# Side-chain chemistry at a minibinder interface with UHRF1

This site on the E3 ubiquitin-protein ligase UHRF1 posed a mixed chemical problem. Aromatic side chains on its strands lay among acidic residues and arginine-bearing loops, so a binder had to cover nonpolar surface while accommodating both kinds of charge. Substitutions were made in a helical, 74-residue minibinder, and each mutant was built on and compared with the best design so far. All structures and outcomes were predicted by computation, and none was checked by experiment.

Target sequence: SNADEDMWDETELGLYKVNEYVDARDTNMGAWFEAQVVRVTRKAPSRDEPCSSTSRPALEEDVIYHVKYDDYPENGVVQMNSRDVRARARTIIKWQDLEVGQVVMLNYNPDNPKERGFWYDAEISRKRETRTARELYANVVLGDDSLNDCRIIFVDEVFKIERP

Starting binder sequence: MELREAVLASPERRRRFIALMAEEGAAGSIARFRRRYPGEEDSEEVLEELVRFLFMVLGRRIRENPERFRAVLR

Predicted starting complex, target first:
């Protein structure tokens, strides 16, 4: 629109800005937590990494977000790769709109599956409705692992994954 | 988080909050957490840690329905 668009502000490195509220994924657990960006930096480029043919903005994949968790400030500031930071979930997918194969964020407790737990990405594996029940199953992503065909209890609390 | 800090500030609020979270679907998680601290389950330090844990588990639900959970502050 004007000359200001041709100049890079060194403070505008990534999609999410300092003070922005986001979801951040703990890589050990694979769970998403509400967080706030406190600093944005760029990691050093690697000349030896192969470049995949998949299309991604090069600037965003080099961004490191420094976040603090809303509910666990005692953990201090944590550095996150850009793939582990995204817009805070805000849109519930209604039961009738859930489809097998859909990737969503939902609540699951691996240690006590009928209780409330943490928020994970999951792929819906089965959906069934009877006269007395709505049954939802999903493959839940737990960091590098997944648990297949988990029964999801909180079927009205399934979030759309926010994409830029 | 104003609610979290307000709950943590008072022993009575911490106990009311824990009781409410048991009703909200975290009773098993509370019981499991408490078994990690035998003989110390009712110490204020352990109850504070339990409140922090429960905010991590239920924080999104709490933020979605703040009026229900602000009642703990009374």
């Amino acid at each position: 629109s004007n000359a200001d668009e041709d100049m890079w502000d060194e403070t505008e490195l990534g999609l999410y800005k300092v003070n922005e509220y986001v979801d951040a994924r703990d890589t050990n657990m694979g769970a998403w937590f509400e967080a706030q960006v406190v600093r944005v930096t760029r990691k050093a480029p690697s000349r030896d990494e192969p470049c995949s043919s998949t299309s991604r903005p090069a600037l965003e994949e080099d961004v490191i977000y420094h976040v603090k968790y809303d509910d666990y400030p005692e953990n201090g500031v944590v550095q996150m790769n850009s793939r582990d930071v995204r817009a805070r979930a805000r849109t519930i997918i209604k039961w009738q709109d859930l489809e097998v194969g859909q990737v969503v964020m939902l609540n699951y407790n691996p240690d006590n599956p009928k209780e409330r737990g943490f928020w994970y990405d999951a792929e819906i594996s089965r959906k069934r409705e009877t006269r007395t029940a709505r049954e939802l199953y999903a493959n839940v992503v737990l960091g590098d692992d997944s648990l297949n065909d988990c029964r999801i209890i909180f079927v009205d609390e399934v979030f759309k994954i926010e994409r830029p | 988080m104003e609610l979290r800090e307000a709950v943590l500030a008072s022993p009575e609020r911490r106990r009311r909050f824990i009781a409410l979270m048991a009703e909200e679907g975290a009773a098993g998680s509370i019981a499991r957490f408490r078994r990690r601290y035998p003989g110390e389950e009712d110490s204020e330090e352990v109850l504070e840690e339990l409140v922090r844990f429960l905010f991590m588990v239920l924080g999104r639900r709490i933020r979605e329905n703040p009026e229900r959970f602000r009642a703990v502050l009374r």

## Helix 4 and the target's strands

The first mutant combined A26→N in binder helix 3 with R61→Q in helix 4. A26 had grazed target E115, while R61 had formed a salt bridge with target E157 and lain against the like-charged R116. The pair came out behind in the prediction and was dropped. No reliable binding pose emerged, leaving the loss unexplained.

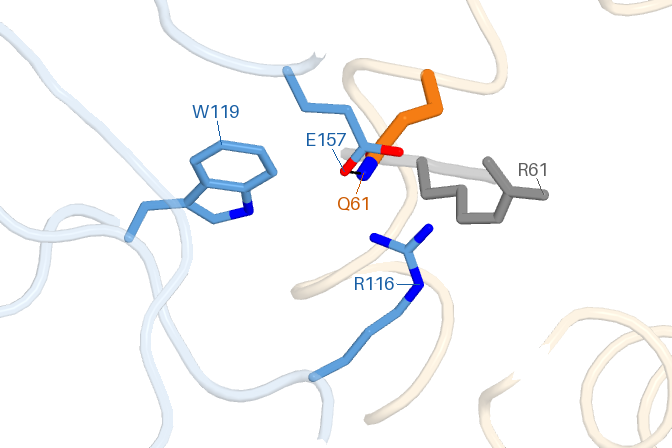
Binder R61→Q near target R116, W119 and E157, with the old side chain gray, the new one orange and target residues blue. Only one of the repeated predictions is pictured each time, with dashes for its possible hydrogen bonds; the text goes by what most predictions agree on, which may be fewer bonds.

R61→Q was next paired with E64→L, at a helix 4 glutamate that had only brushed target F159. The modelled interface improved, and both substitutions were kept. Q61 rested on target W119, and L64 on I92 and F159. Leucine plausibly suited that nonpolar patch, and glutamine may have eased repulsion from R116, but their contributions were not separated.

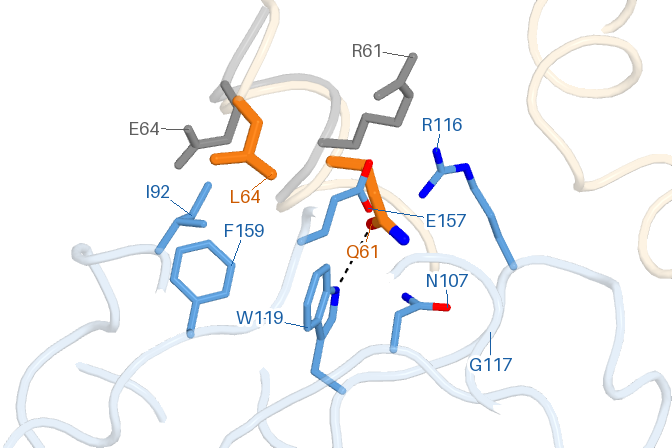
Binder R61→Q and E64→L with target I92, R116, W119, E157 and F159.

R60→Y and Q61→D altered adjacent helix 4 positions. R60 had formed salt bridges with target D23 and E34, hydrogen-bonded to the W32 backbone and lain against M105, W119 and F159; Q61 had touched W119. This mutant was expected to be a weaker binder and was set aside. Y60 kept much of the packing and hydrogen-bonded to D23, while D61 sat beside target E157. Losing salt bridges and bringing two acids together probably suited this acidic region poorly.

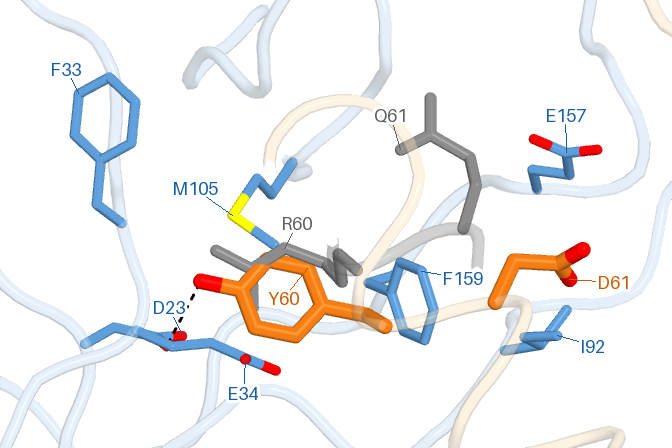
Binder R60→Y and Q61→D with target D23, E34, M105, E157 and F159.

V57→R replaced a helix 4 valine lying on target G117 and F118, and Q61→T replaced the glutamine on W119. The result was a predicted gain, and both were carried forward. R57 covered the same residues as valine, and T61 leaned on target R116. These contacts offered no clear reason for the gain.

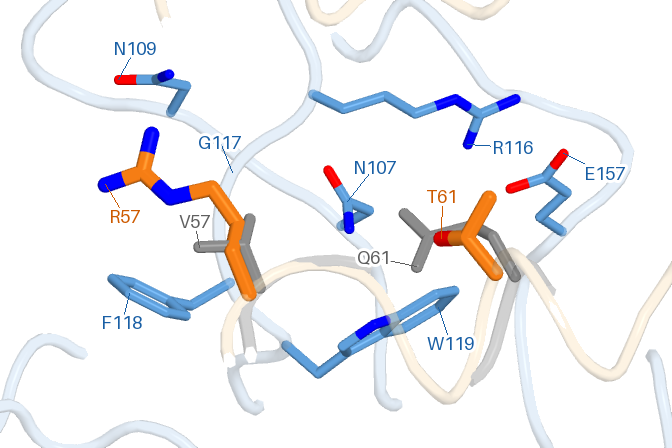
Binder V57→R and Q61→T with target R116, G117, F118 and W119.

## The acidic patch and its surroundings

F55→M and R63→L were made together in helix 4. F55 had been in marginal contact with target D71, whereas R63 had formed salt bridges with E34 and D71. The modelled interface deteriorated sharply, and neither was kept. M55 lay against D71, but L63 found no lasting partner. Leaving the target's acids without this arginine was a likely cause, although M55 could have contributed.

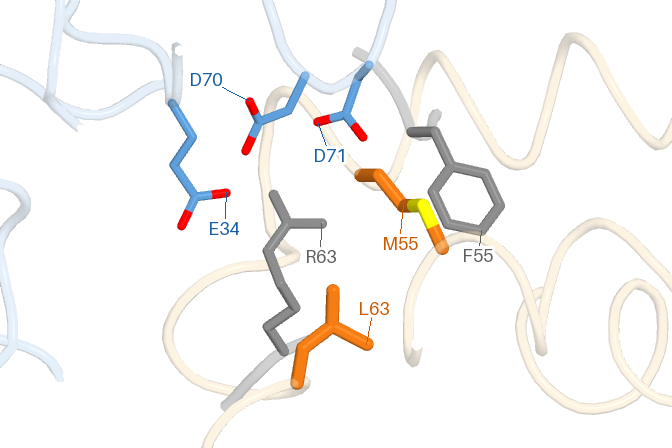
Binder R63→L and F55→M with target E34, D70 and D71.

M1→R changed the binder's first residue, which had rested on target P73, and E24→R changed a helix 2 residue whose backbone hydrogen-bonded to target R116. A large predicted loss ruled the pair out. The backbone bond survived, but R1 approached target K68, and binder R4 switched its salt bridge from target E74 to D71. Added positive charge near K68 and R116 may have been unfavorable.

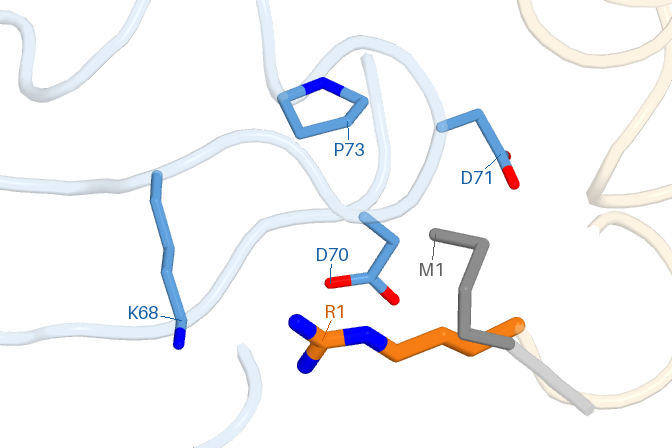
Binder M1→R with target K68, D70, D71 and P73.

R60→H was made alone, at the arginine that reached target D23, E34 and the W32 backbone. It was predicted to be very harmful and was rejected. Histidine hydrogen-bonded to D23 and still touched target M105, W119 and F159, but lacked the salt bridges and the W32 bond. As with tyrosine, packing apparently could not replace arginine's charge and reach.

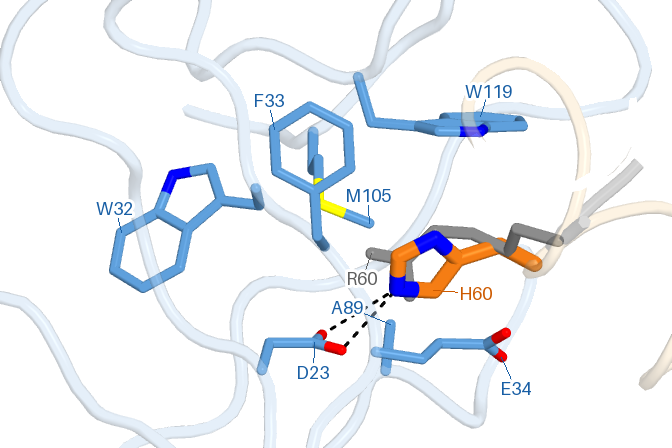
Binder R60→H with target D23, W32, E34, M105 and W119.

R57→P and R63→E replaced, respectively, the arginine on target G117 and F118 and the one paired with E34 and D71. The mutant came out far behind in the prediction and was discarded. It could not be placed reliably on the target. On general grounds, proline could have disrupted helix 4, and glutamate could have been repelled by the acids.

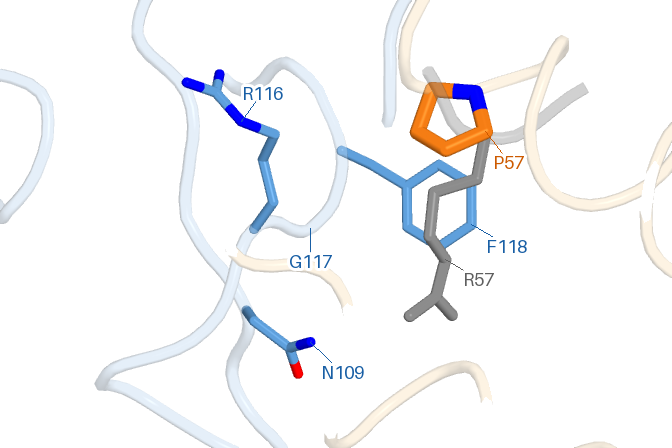
Binder R57→P with target N109, R116, G117 and F118.

## The R116 loop and nearby aromatic residues

E24→G removed the side chain from the helix 2 residue whose backbone bonded to target R116. The mutant was expected to bind more weakly, so E24 stayed. The bond persisted, and the contacts did not explain the result. Glycine may have loosened the helix, or the negative charge, also lost with E24→R, may have mattered.

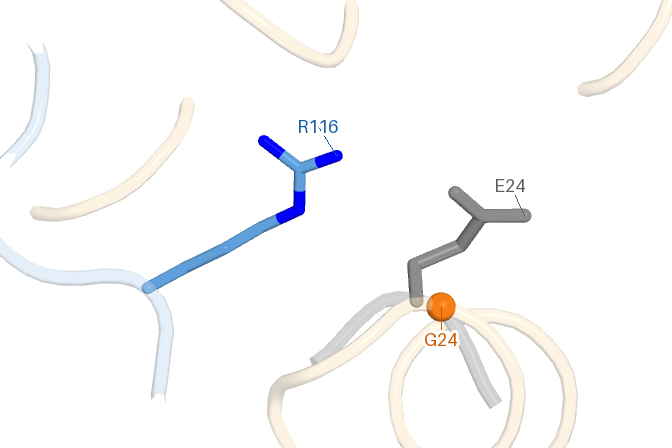
Binder E24→G beside target R116.

R57→V restored the starting residue where arginine had covered target G117 and F118. The reversal was predicted to be harmless but no improvement, and R57 remained. Valine covered the same surface, suggesting that either side chain could supply the packing and that the earlier paired gain owed more to Q61→T.

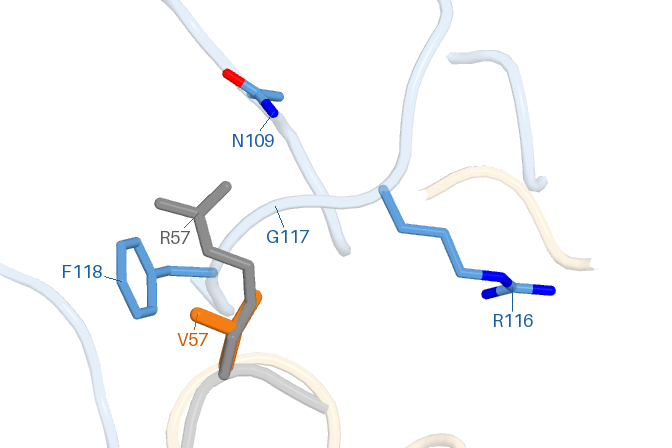
Binder R57→V with target N109, R116, G117 and F118.

M56→F and G59→Y put aromatic rings into helix 4, where M56 had contacted target Y72 and G59 had skimmed E34 and D71. The predicted loss was large, and both were dropped. F56 touched target F33 and Y72, and Y59 lay on E34, but the salt bridges from binder R63 to target D71 and from binder R4 to target E74 disappeared. The added bulk may have pushed these charged pairs apart.

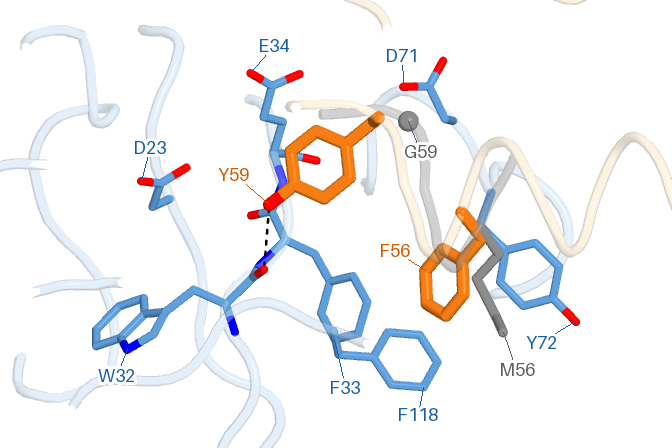
Binder M56→F and G59→Y with target F33, E34, D71 and Y72.

L58→M and T61→Q changed helix 4 residues that had both leaned on target R116. This mutant was expected to be a stronger binder and became the best design so far. Both new residues stayed on R116, and Q61 also reached target W119. Hydrogen bonds appeared from binder R57 to the R116 backbone and from the binder R60 backbone to target E34. The longer side chains may have seated the helix better, though neither could be credited alone.

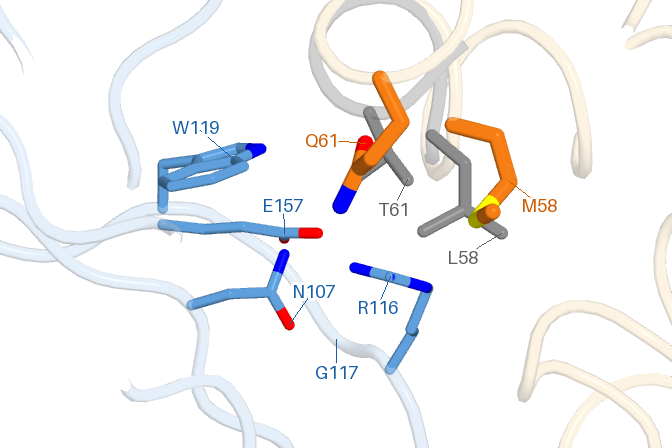
Binder T61→Q and L58→M with target N107, R116, W119 and E157.

M56→V and R57→S shortened the methionine on target Y72 and the arginine that touched G117, F118 and the R116 backbone. The modelled interface deteriorated greatly, and the pair was not retained. V56 met target F33 instead of Y72, while S57 kept only F118. Reduced coverage was a plausible cause; since valine had been tolerated at 57, the absence of arginine alone seemed an insufficient explanation.

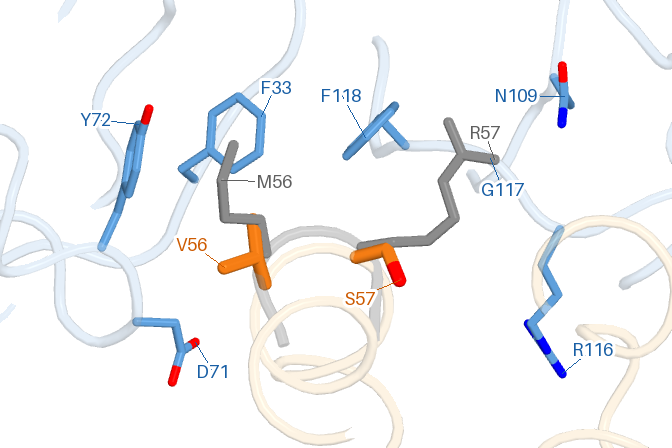
Binder R57→S and M56→V with target F33, Y72, R116, G117 and F118.

A26→N was then made by itself, at the helix 3 alanine that scarcely reached target E115. It was predicted to be helpful and was adopted. N26 settled against target R116, as did binder R57, probably enclosing that arginine more fully. The same substitution had been part of the first mutant's predicted loss, so its effect appeared to depend on the surrounding sequence.

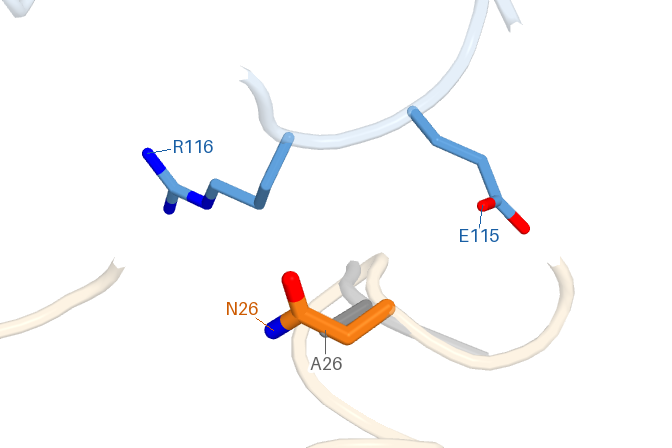
Binder A26→N with target E115 and R116.

R32→N replaced a helix 3 arginine salt-bridged to target D111, and Q61→E placed an acid where glutamine had touched R116 and W119. The mutant came out level in the prediction and was not carried forward. N32 merely grazed target N112. E61 formed a salt bridge with R116 and a hydrogen bond to target N107, but lay near the acidic E157. Favorable and unfavorable changes may have cancelled.

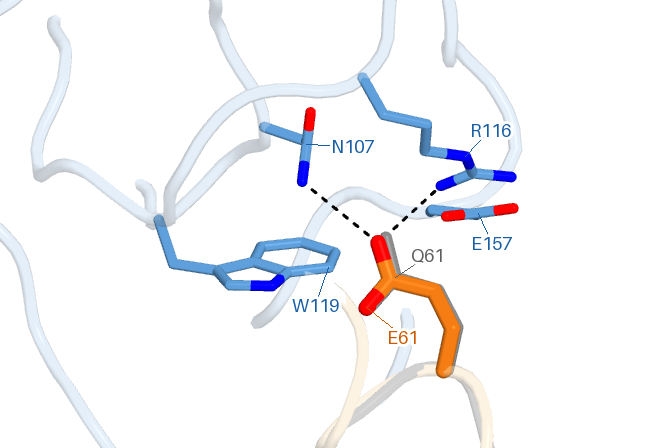
Binder Q61→E with target N107, R116, W119 and E157.

N26→Y and A27→K enlarged helix 3 residues that had, respectively, rested on target R116 and brushed E115. The mutant was expected to be a much weaker binder and was rejected. Y26 stayed on R116, but K27 had no stable partner. Binder G28 lost its backbone bond to E115, R32 its salt bridge to D111, and R57 its bond to the R116 backbone. The larger residues may have shifted the binder against this target loop.

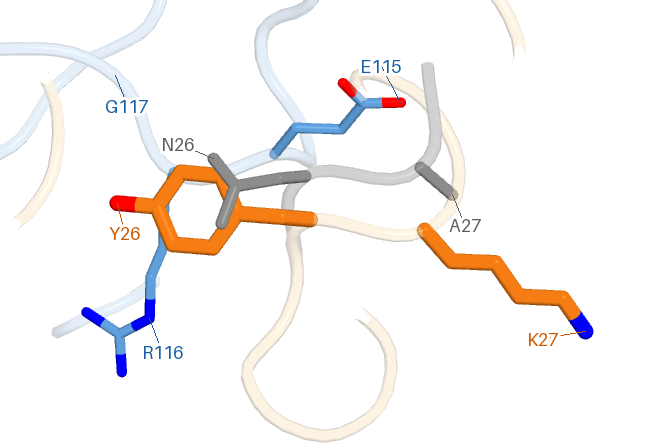
Binder N26→Y and A27→K with target E115, R116 and G117.

## The whole interface

The best design overall carried A26→N, V57→R, L58→M, R61→Q and E64→L. It came out far ahead of the starting binder in the prediction, with a confidently modelled interface.

Final binder sequence: MELREAVLASPERRRRFIALMAEEGNAGSIARFRRRYPGEEDSEEVLEELVRFLFMRMGRQIRLNPERFRAVLR

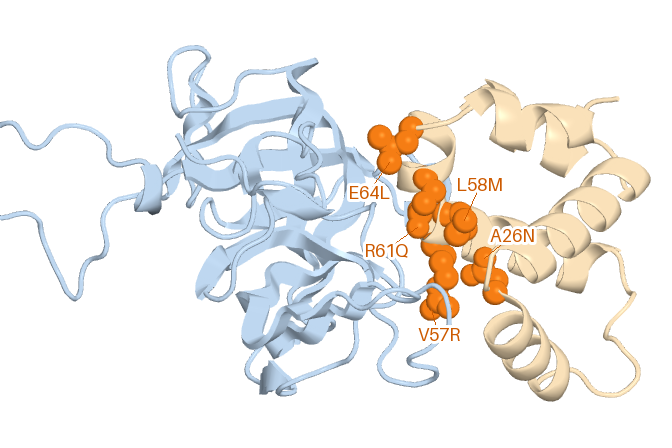
The final complex, with the target pale blue, the binder pale orange and side chains that differ from the start as orange spheres.

The predictions favored a binder whose helix 4 presented arginines to the target's acids. The clearest case was R60, which paired with target D23 and E34 while lying on M105, W119 and F159. Binder R63, facing E34 and D71, also appeared important, although it was only changed alongside other positions. Further salt bridges joined binder R4 and R52 to target E74, and binder R32 to target D111.

Around these charges, the favored binder placed methionine at 56 on target Y72, arginine or valine at 57 on G117 and F118, and leucine at 64 on F159. Its neutral N26, M58 and Q61 surrounded target R116, while backbone groups at binder positions 24, 25, 28 and 29 held the same loop. The predictions disfavored replacing binder R60 or putting glycine at 24. They also disfavored combinations that removed R63, introduced arginines at 1 and 24, shortened 56 and 57, or added bulk at 26 and 27 or at 56 and 59.